# Side-chain replacements in a nanobody against a helix-turn-helix domain protein

The target is a helix-turn-helix domain protein from *Pirellulimonas nuda*, or possibly one domain of it: MTVQPFTAMATALEELIAELRGVAERSRASLLDADDFAIELRCSTREIRRMDQAGLVPRPLRLGSKVRWRRDEVENWLRAGAPARPEWETLTAQKYGRPGGRP

The starting binder is a nanobody (VHH): QVQLVESGGGLVQAGGSLRLSCAASGFTSSIQSMGWYRQAPGKEREFVAAIAWDIGSQYYADSVKGRFTISRDNAKNTVYLQMNSLKPEDTAVYYCAVFSEDYYDPSAFEYYWGQGTQVTVSS

Predicted complex (target, then binder):
Amino acid sequence: MTVQPFTAMATALEELIAELRGVAERSRASLLDADDFAIELRCSTREIRRMDQAGLVPRPLRLGSKVRWRRDEVENWLRAGAPARPEWETLTAQKYGRPGGRP
Amino acid sequence: QVQLVESGGGLVQAGGSLRLSCAASGFTSSIQSMGWYRQAPGKEREFVAAIAWDIGSQYYADSVKGRFTISRDNAKNTVYLQMNSLKPEDTAVYYCAVFSEDYYDPSAFEYYWGQGTQVTVSS
């Protein structure tokens, strides 16, 4: 007969889960690794890496040994018809960058 | 109210030249680049050339490198395509494109397309 303590605990747990989902969504929304990118394209992670080496996807950020793509760039790139890297870099030179803009 | 006005298309003999122009008006958002695409009958639209609007860097499809030159006049919001040494394979409808920030969401982009201008290269 301790319904109030159980109900309060369940509500607190629901709020924590919602908060953790928000954190996860913000994390996932910011940067994608190759596994995340593969999910977006419905292909294998190996295919993402092959396309990166072939210049068929946007140029990633390299954070030490880590390879990441900006989610907003991937979404814009898809809306643009998934152009190859040299075309994409010309289209977006002013916006995404030119810090590593090697052909 | 965004408008792209293309001109300069026509019929030309192989080996000849044409100059396409496209004037852009009505843009209130940031133009990132302008370019040219083409579509031949029965084929998908293909990239021809683009120029980054402020910094002027250019990129060409392999099939037109050395024959076509893209340039711009920022004051007139106009992009040009000088087409030299034309081949029958260049026959297509040529579309001007503007790649711009979306008006309501500057983190997104929109293409704007002209109506196209016909280029016909006879052998």

The site is a mostly helical surface near the target's C-terminus. Binder S33 in CDR1 meets target L91, while framework residues Y37 and F47 meet target E87. CDR2 lies against target P86, E87, T90 and Q94. CDR3 reaches from target N76 and A80 to target K95, which forms a salt bridge with binder E101.

Numbering is sequential along each chain and follows no antibody scheme. Residues belong to the binder unless marked as the target's. Every structure and binding effect described here is a computational prediction, not a measurement.

## The CDR3 contacts

Round 1 tests P106D in CDR3, and predicted affinity decreases. The backbone of P106 hydrogen-bonds to target K95, whereas the variant cannot be placed reliably on the target. An aspartate might seem a good partner for that lysine, but the rigid proline may be more useful for holding the loop in shape. P106 stays.

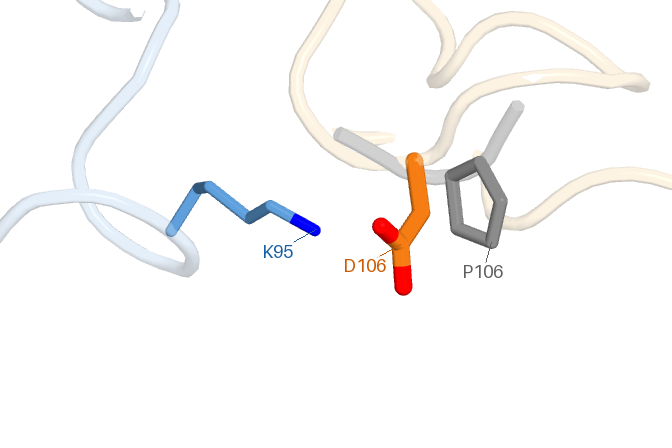
P106D is laid onto the earlier pose near target K95, with the old side chain gray, the new one orange and the target residue blue. Here and below, any dashes link polar atoms that lie close in one sampled model; a bond that most other predictions lack is treated as absent in the text.

With Y111R in round 2, predicted affinity increases. The CDR3 tyrosine rests against target A80, and the arginine instead hydrogen-bonds to that residue's backbone. Target A80 lies at the end of a helix, where exposed carbonyls plausibly suit a long, positively charged donor. R111 is carried forward.

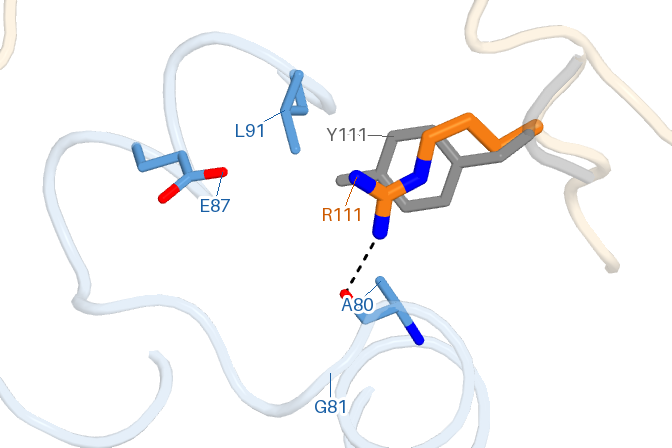
Y111R is shown with target A80, G81, E87 and L91.

## CDR1 and CDR2 alongside CDR3

Round 3 combines Y59F+R111Y, and predicted affinity decreases sharply. Y59 in CDR2 lies against target P86, E87 and T90, and R111 bonds to the target A80 backbone; the variant has no dependable pose. Because restoring Y111 leaves the starting design with only Y59F, the lost pose suggests that the Y59 hydroxyl matters. Neither replacement is kept.

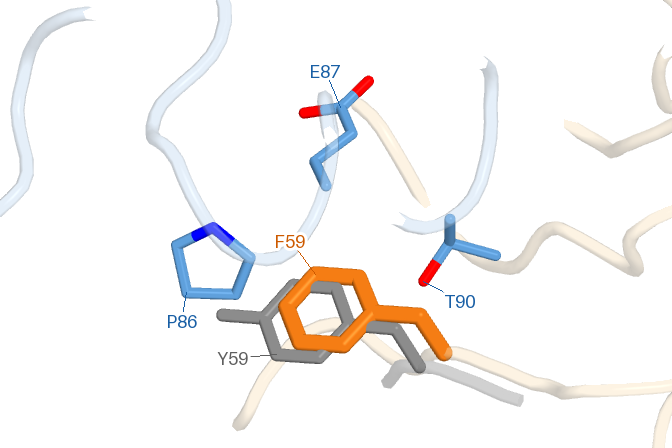
Y59F is shown beside target P86, E87 and T90.

A large decrease in predicted affinity follows Q32A in round 4. This CDR1 glutamine only grazes target L91, Q94 and K95, yet the alanine variant finds no convincing position on the target. Such light contacts do not explain the size of the loss, though the side chain may fill space or support the loop. Q32 remains.

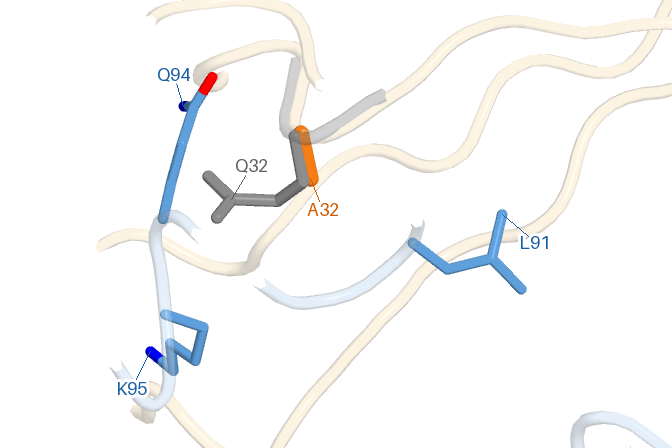
Q32A is laid onto the earlier pose near target L91, Q94 and K95.

Round 5 introduces S57P+F109L, which increases predicted affinity. In CDR2, proline brushes target T90 and A93 much as serine does. In CDR3, F109 lies against target N76, T92, K95 and Y96, while the smaller leucine keeps target N76 and K95 and bonds to the former through its own backbone.

Elsewhere, a backbone hydrogen bond to target Q94 passes from W53 to I31, Q32 settles against target Q94, and F99 loses contact with target W88 and T92. A stiffer CDR2 or a better-seated CDR3 could account for the gain, but their effects cannot be separated. Both replacements enter the best design so far.

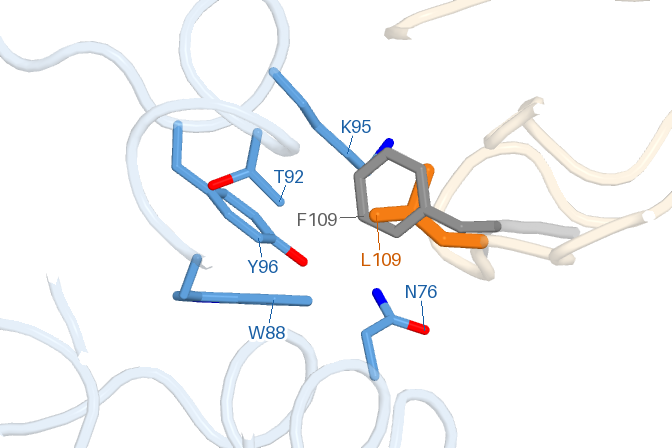
F109L is shown among target N76, W88, T92, K95 and Y96.

## Along the target helix from P86 to K95

Predicted affinity is essentially unchanged by W53I in round 6. The CDR2 tryptophan has only marginal contact with target Q94. Isoleucine bonds to that residue through its backbone, but I31 loses its equivalent bond. The exchange appears to be an even one, and W53 is retained.

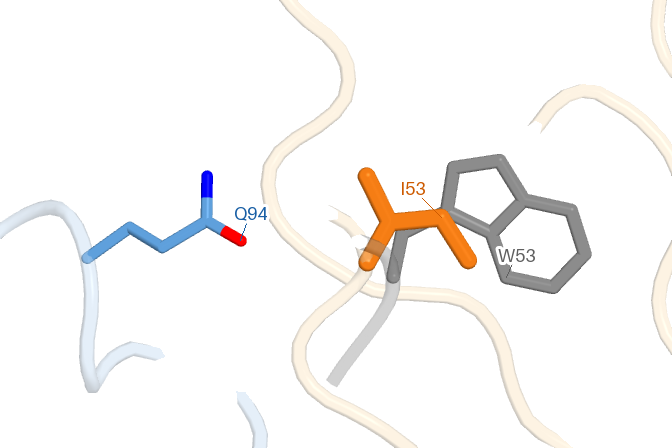
W53I is shown next to target Q94.

In round 7, S33G+Y59I decreases predicted affinity steeply. S33 sits against target L91 and hydrogen-bonds to its backbone, while Y59 covers target P86, E87 and T90. Glycine removes the serine hydroxyl, and isoleucine lacks the tyrosine's flat ring and polar tip. Either loss could explain why no reliable complex emerges, and the pair is dropped.

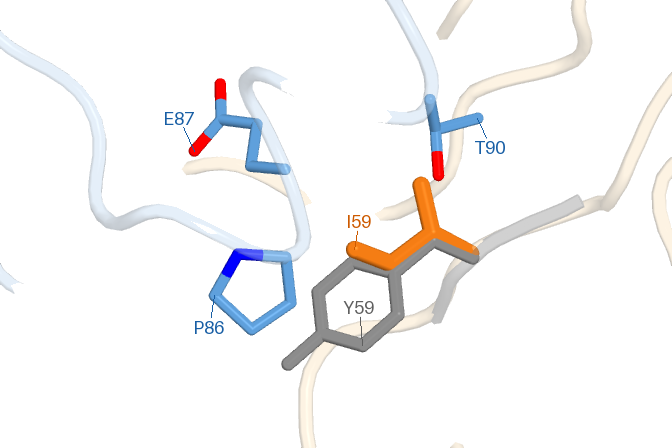
Y59I is laid onto the earlier pose beside target P86, E87 and T90.

Round 8 makes the CDR2 replacements A50G+I55T, and predicted affinity decreases. A50 lightly touches target T90 and L91, but glycine reaches only the former. I55 rests on target A93, whereas threonine merely skims target Q94. Q32 gains contact with target K95, apparently too little to offset the loss of nonpolar surface at one or both positions. A50 and I55 stay.

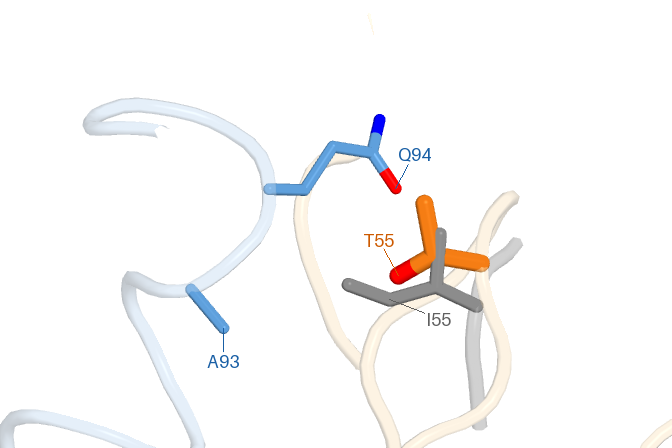
I55T is shown with target A93 and Q94.

D54Y, in round 9, leaves predicted affinity about level. Either residue lies against target Q94 and bonds to it through the CDR2 backbone, which may be why such different side chains are tolerated. P57 gains contact with target T90, while Q32 eases away from target Q94 and I55 from target A93. The best design so far keeps D54.

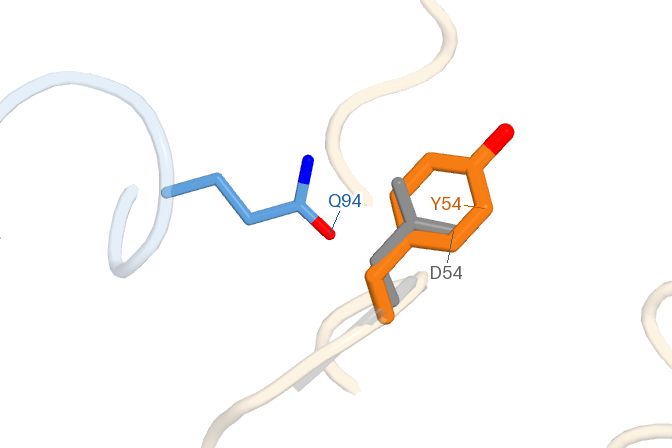
D54Y is shown beside target Q94.

Round 10 pairs Y59P+A108G, with a large decrease in predicted affinity. Proline removes the ring that covers target P86, E87 and T90 and may distort the backbone. Glycine may loosen CDR3, where A108 just reaches target N76 and R79. The variant's placement is uncertain, and it is set aside. The result fits the other Y59 replacements, although A108G may contribute.

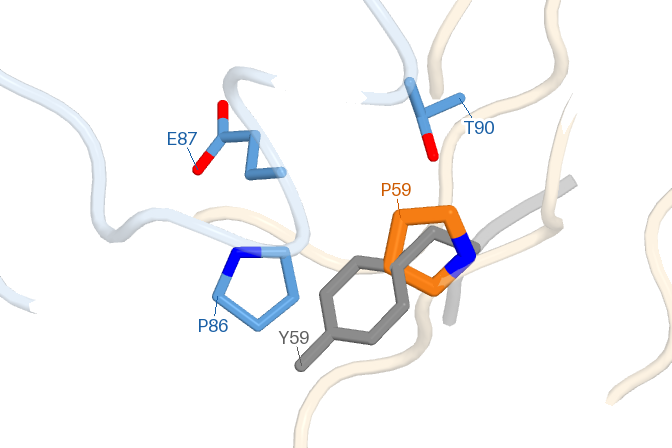
Y59P is shown with target P86, E87 and T90.

With Q32I in round 11, predicted affinity holds roughly steady. By now Q32 lies against target Q94 and hydrogen-bonds to the target K95 backbone. Isoleucine makes only glancing contact with target L91, T92, Q94 and K95, but F99 regains target W88 and T92, perhaps in compensation. Set beside Q32A, this suggests that side-chain size matters more here than polarity. Q32 is kept.

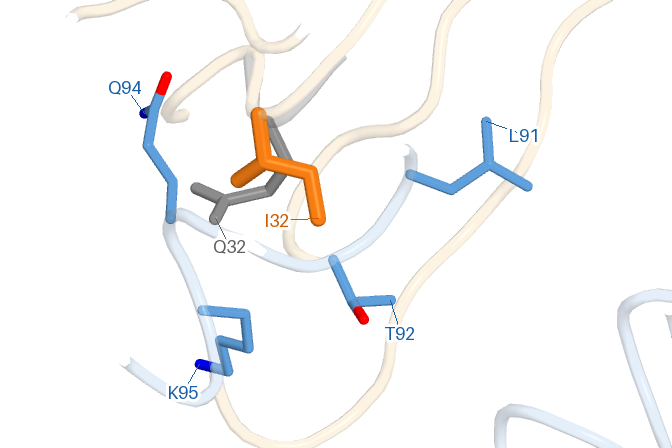
Q32I is shown among target L91, T92, Q94 and K95.

## The flanks and center of the site

Round 12 tests A108I+E110W in CDR3, and predicted affinity increases. Isoleucine, like alanine, only brushes target N76 and R79. E110 has no consistent target partner, whereas tryptophan lies against target R79, and A50 now closes on target L91. An indole ring is a good chemical match for arginine, making W110 a plausible contributor, but neither replacement is tested alone. Both are carried forward.

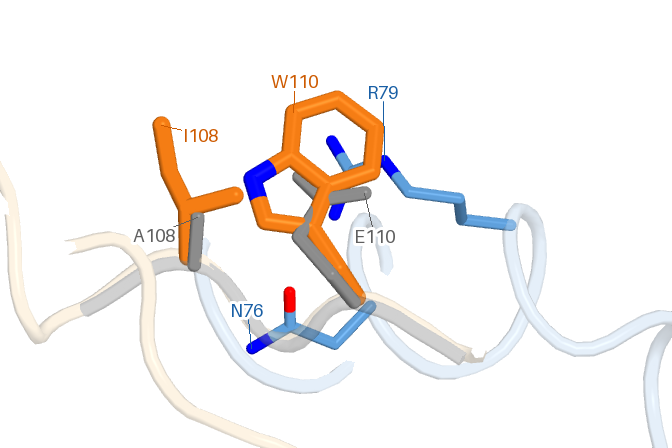
A108I+E110W is shown with target N76 and R79.

Predicted affinity decreases greatly with A52F in round 13. The small CDR2 alanine sits just within reach of target T90 and A93, and the phenylalanine variant yields no trustworthy pose. There is probably no room for a ring, so a light contact need not signal an empty pocket. A52 stays.

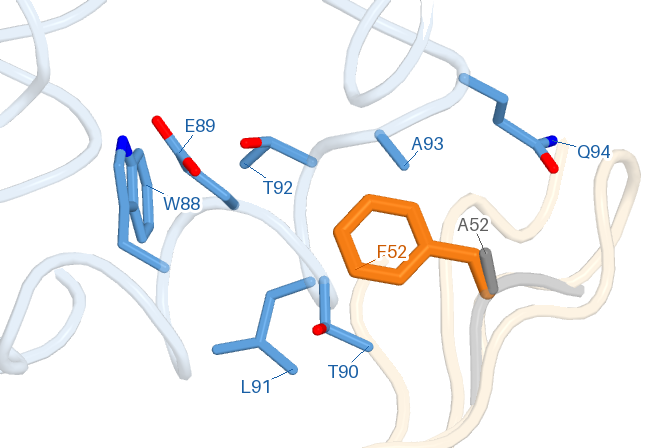
A52F is laid onto the earlier pose beside target residues W88 through Q94.

Round 14 applies Q32F+R111N, and predicted affinity decreases by a wide margin. Q32 engages target Q94 and the target K95 backbone, while R111 both rests on target A80 and bonds to its backbone. Phenylalanine may be too bulky, or asparagine too short to reach. Without a dependable model of the complex the cause remains open, and neither is adopted.

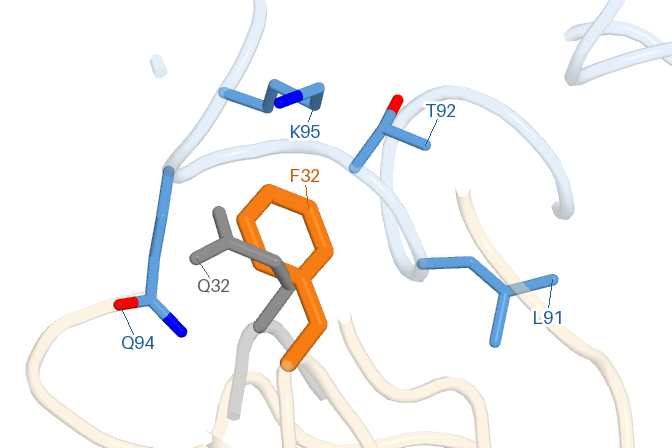
Q32F is shown with target L91, T92, Q94 and K95.

The CDR3 pair F99Y+L109Y in round 15 brings a steep decrease in predicted affinity. F99 contacts target L91, and L109 contacts target N76 and K95; the variant cannot be positioned with confidence. A hydroxyl at either position may be hard to bury. Ring size alone is a weaker explanation, since the starting design accommodates phenylalanine at both. F99 and L109 remain.

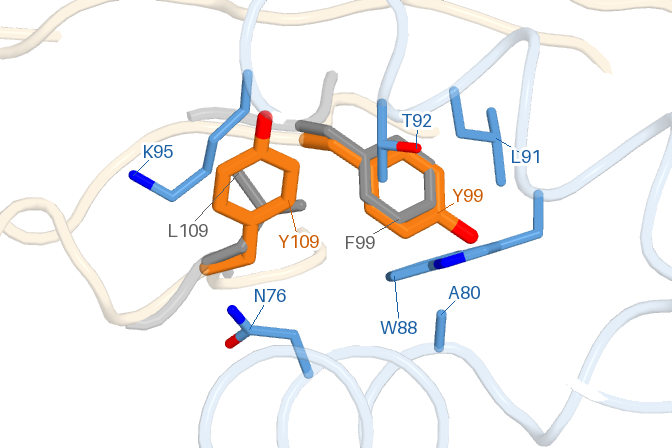
F99Y+L109Y is shown among target N76, A80, W88, L91, T92 and K95.

In round 16, P57D makes no appreciable difference to predicted affinity. The CDR2 proline grazes target T90 and P99, aspartate grazes only the former, and A50 loses its contact with target L91. Position 57 appears peripheral, with no strict need for proline's rigidity. P57 is retained.

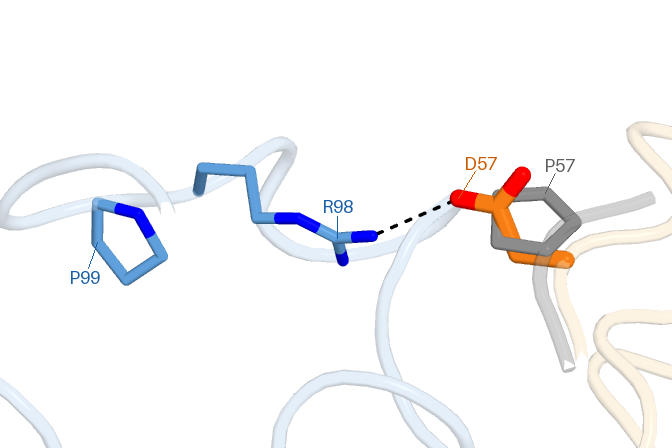
P57D is shown near target R98 and P99.

## The whole interface

The best design overall comes from round 12 and carries S57P+A108I+F109L+E110W+Y111R. Its predicted affinity is far higher than that of the starting design, and its interface is modelled with confidence.

Its sequence is: QVQLVESGGGLVQAGGSLRLSCAASGFTSSIQSMGWYRQAPGKEREFVAAIAWDIGPQYYADSVKGRFTISRDNAKNTVYLQMNSLKPEDTAVYYCAVFSEDYYDPSILWRYWGQGTQVTVSS

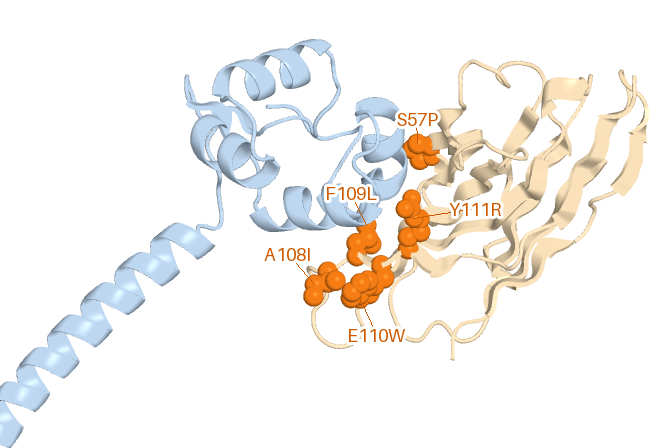
The final complex is shown with the target pale blue, the binder pale orange and the side chains that differ from the start as orange spheres.

The predictions favor a binder that follows the target helix from P86 to K95 with both packing and hydrogen bonds. Y37, F47 and Y59 gather around target E87, while S33, A50 and F99 meet target L91, and I55 covers target A93 and Q94. The I31 and D54 backbones bond to target Q94, and Q32, E101 and P106 engage target K95. The preferred side chains appear to be tyrosine at 59, a medium-sized residue at 32, a small one at 52 and proline at 106.

On the neighboring target helix, the favored CDR3 offers the S107 and L109 backbones to target N76, tryptophan at 110 to target R79, and arginine at 111 to the target A80 backbone. Of these, only the arginine's benefit is shown in isolation. Positions 53, 54 and 57 tolerate quite different side chains.

The predictions argue against replacing Y59, shrinking 32 to alanine, placing a ring at 52 or putting aspartate at 106. On the less specific evidence of paired replacements, they also disfavor trimming 33, 50, 55, 108 or 111, an aromatic residue at 32, and tyrosines at 99 and 109.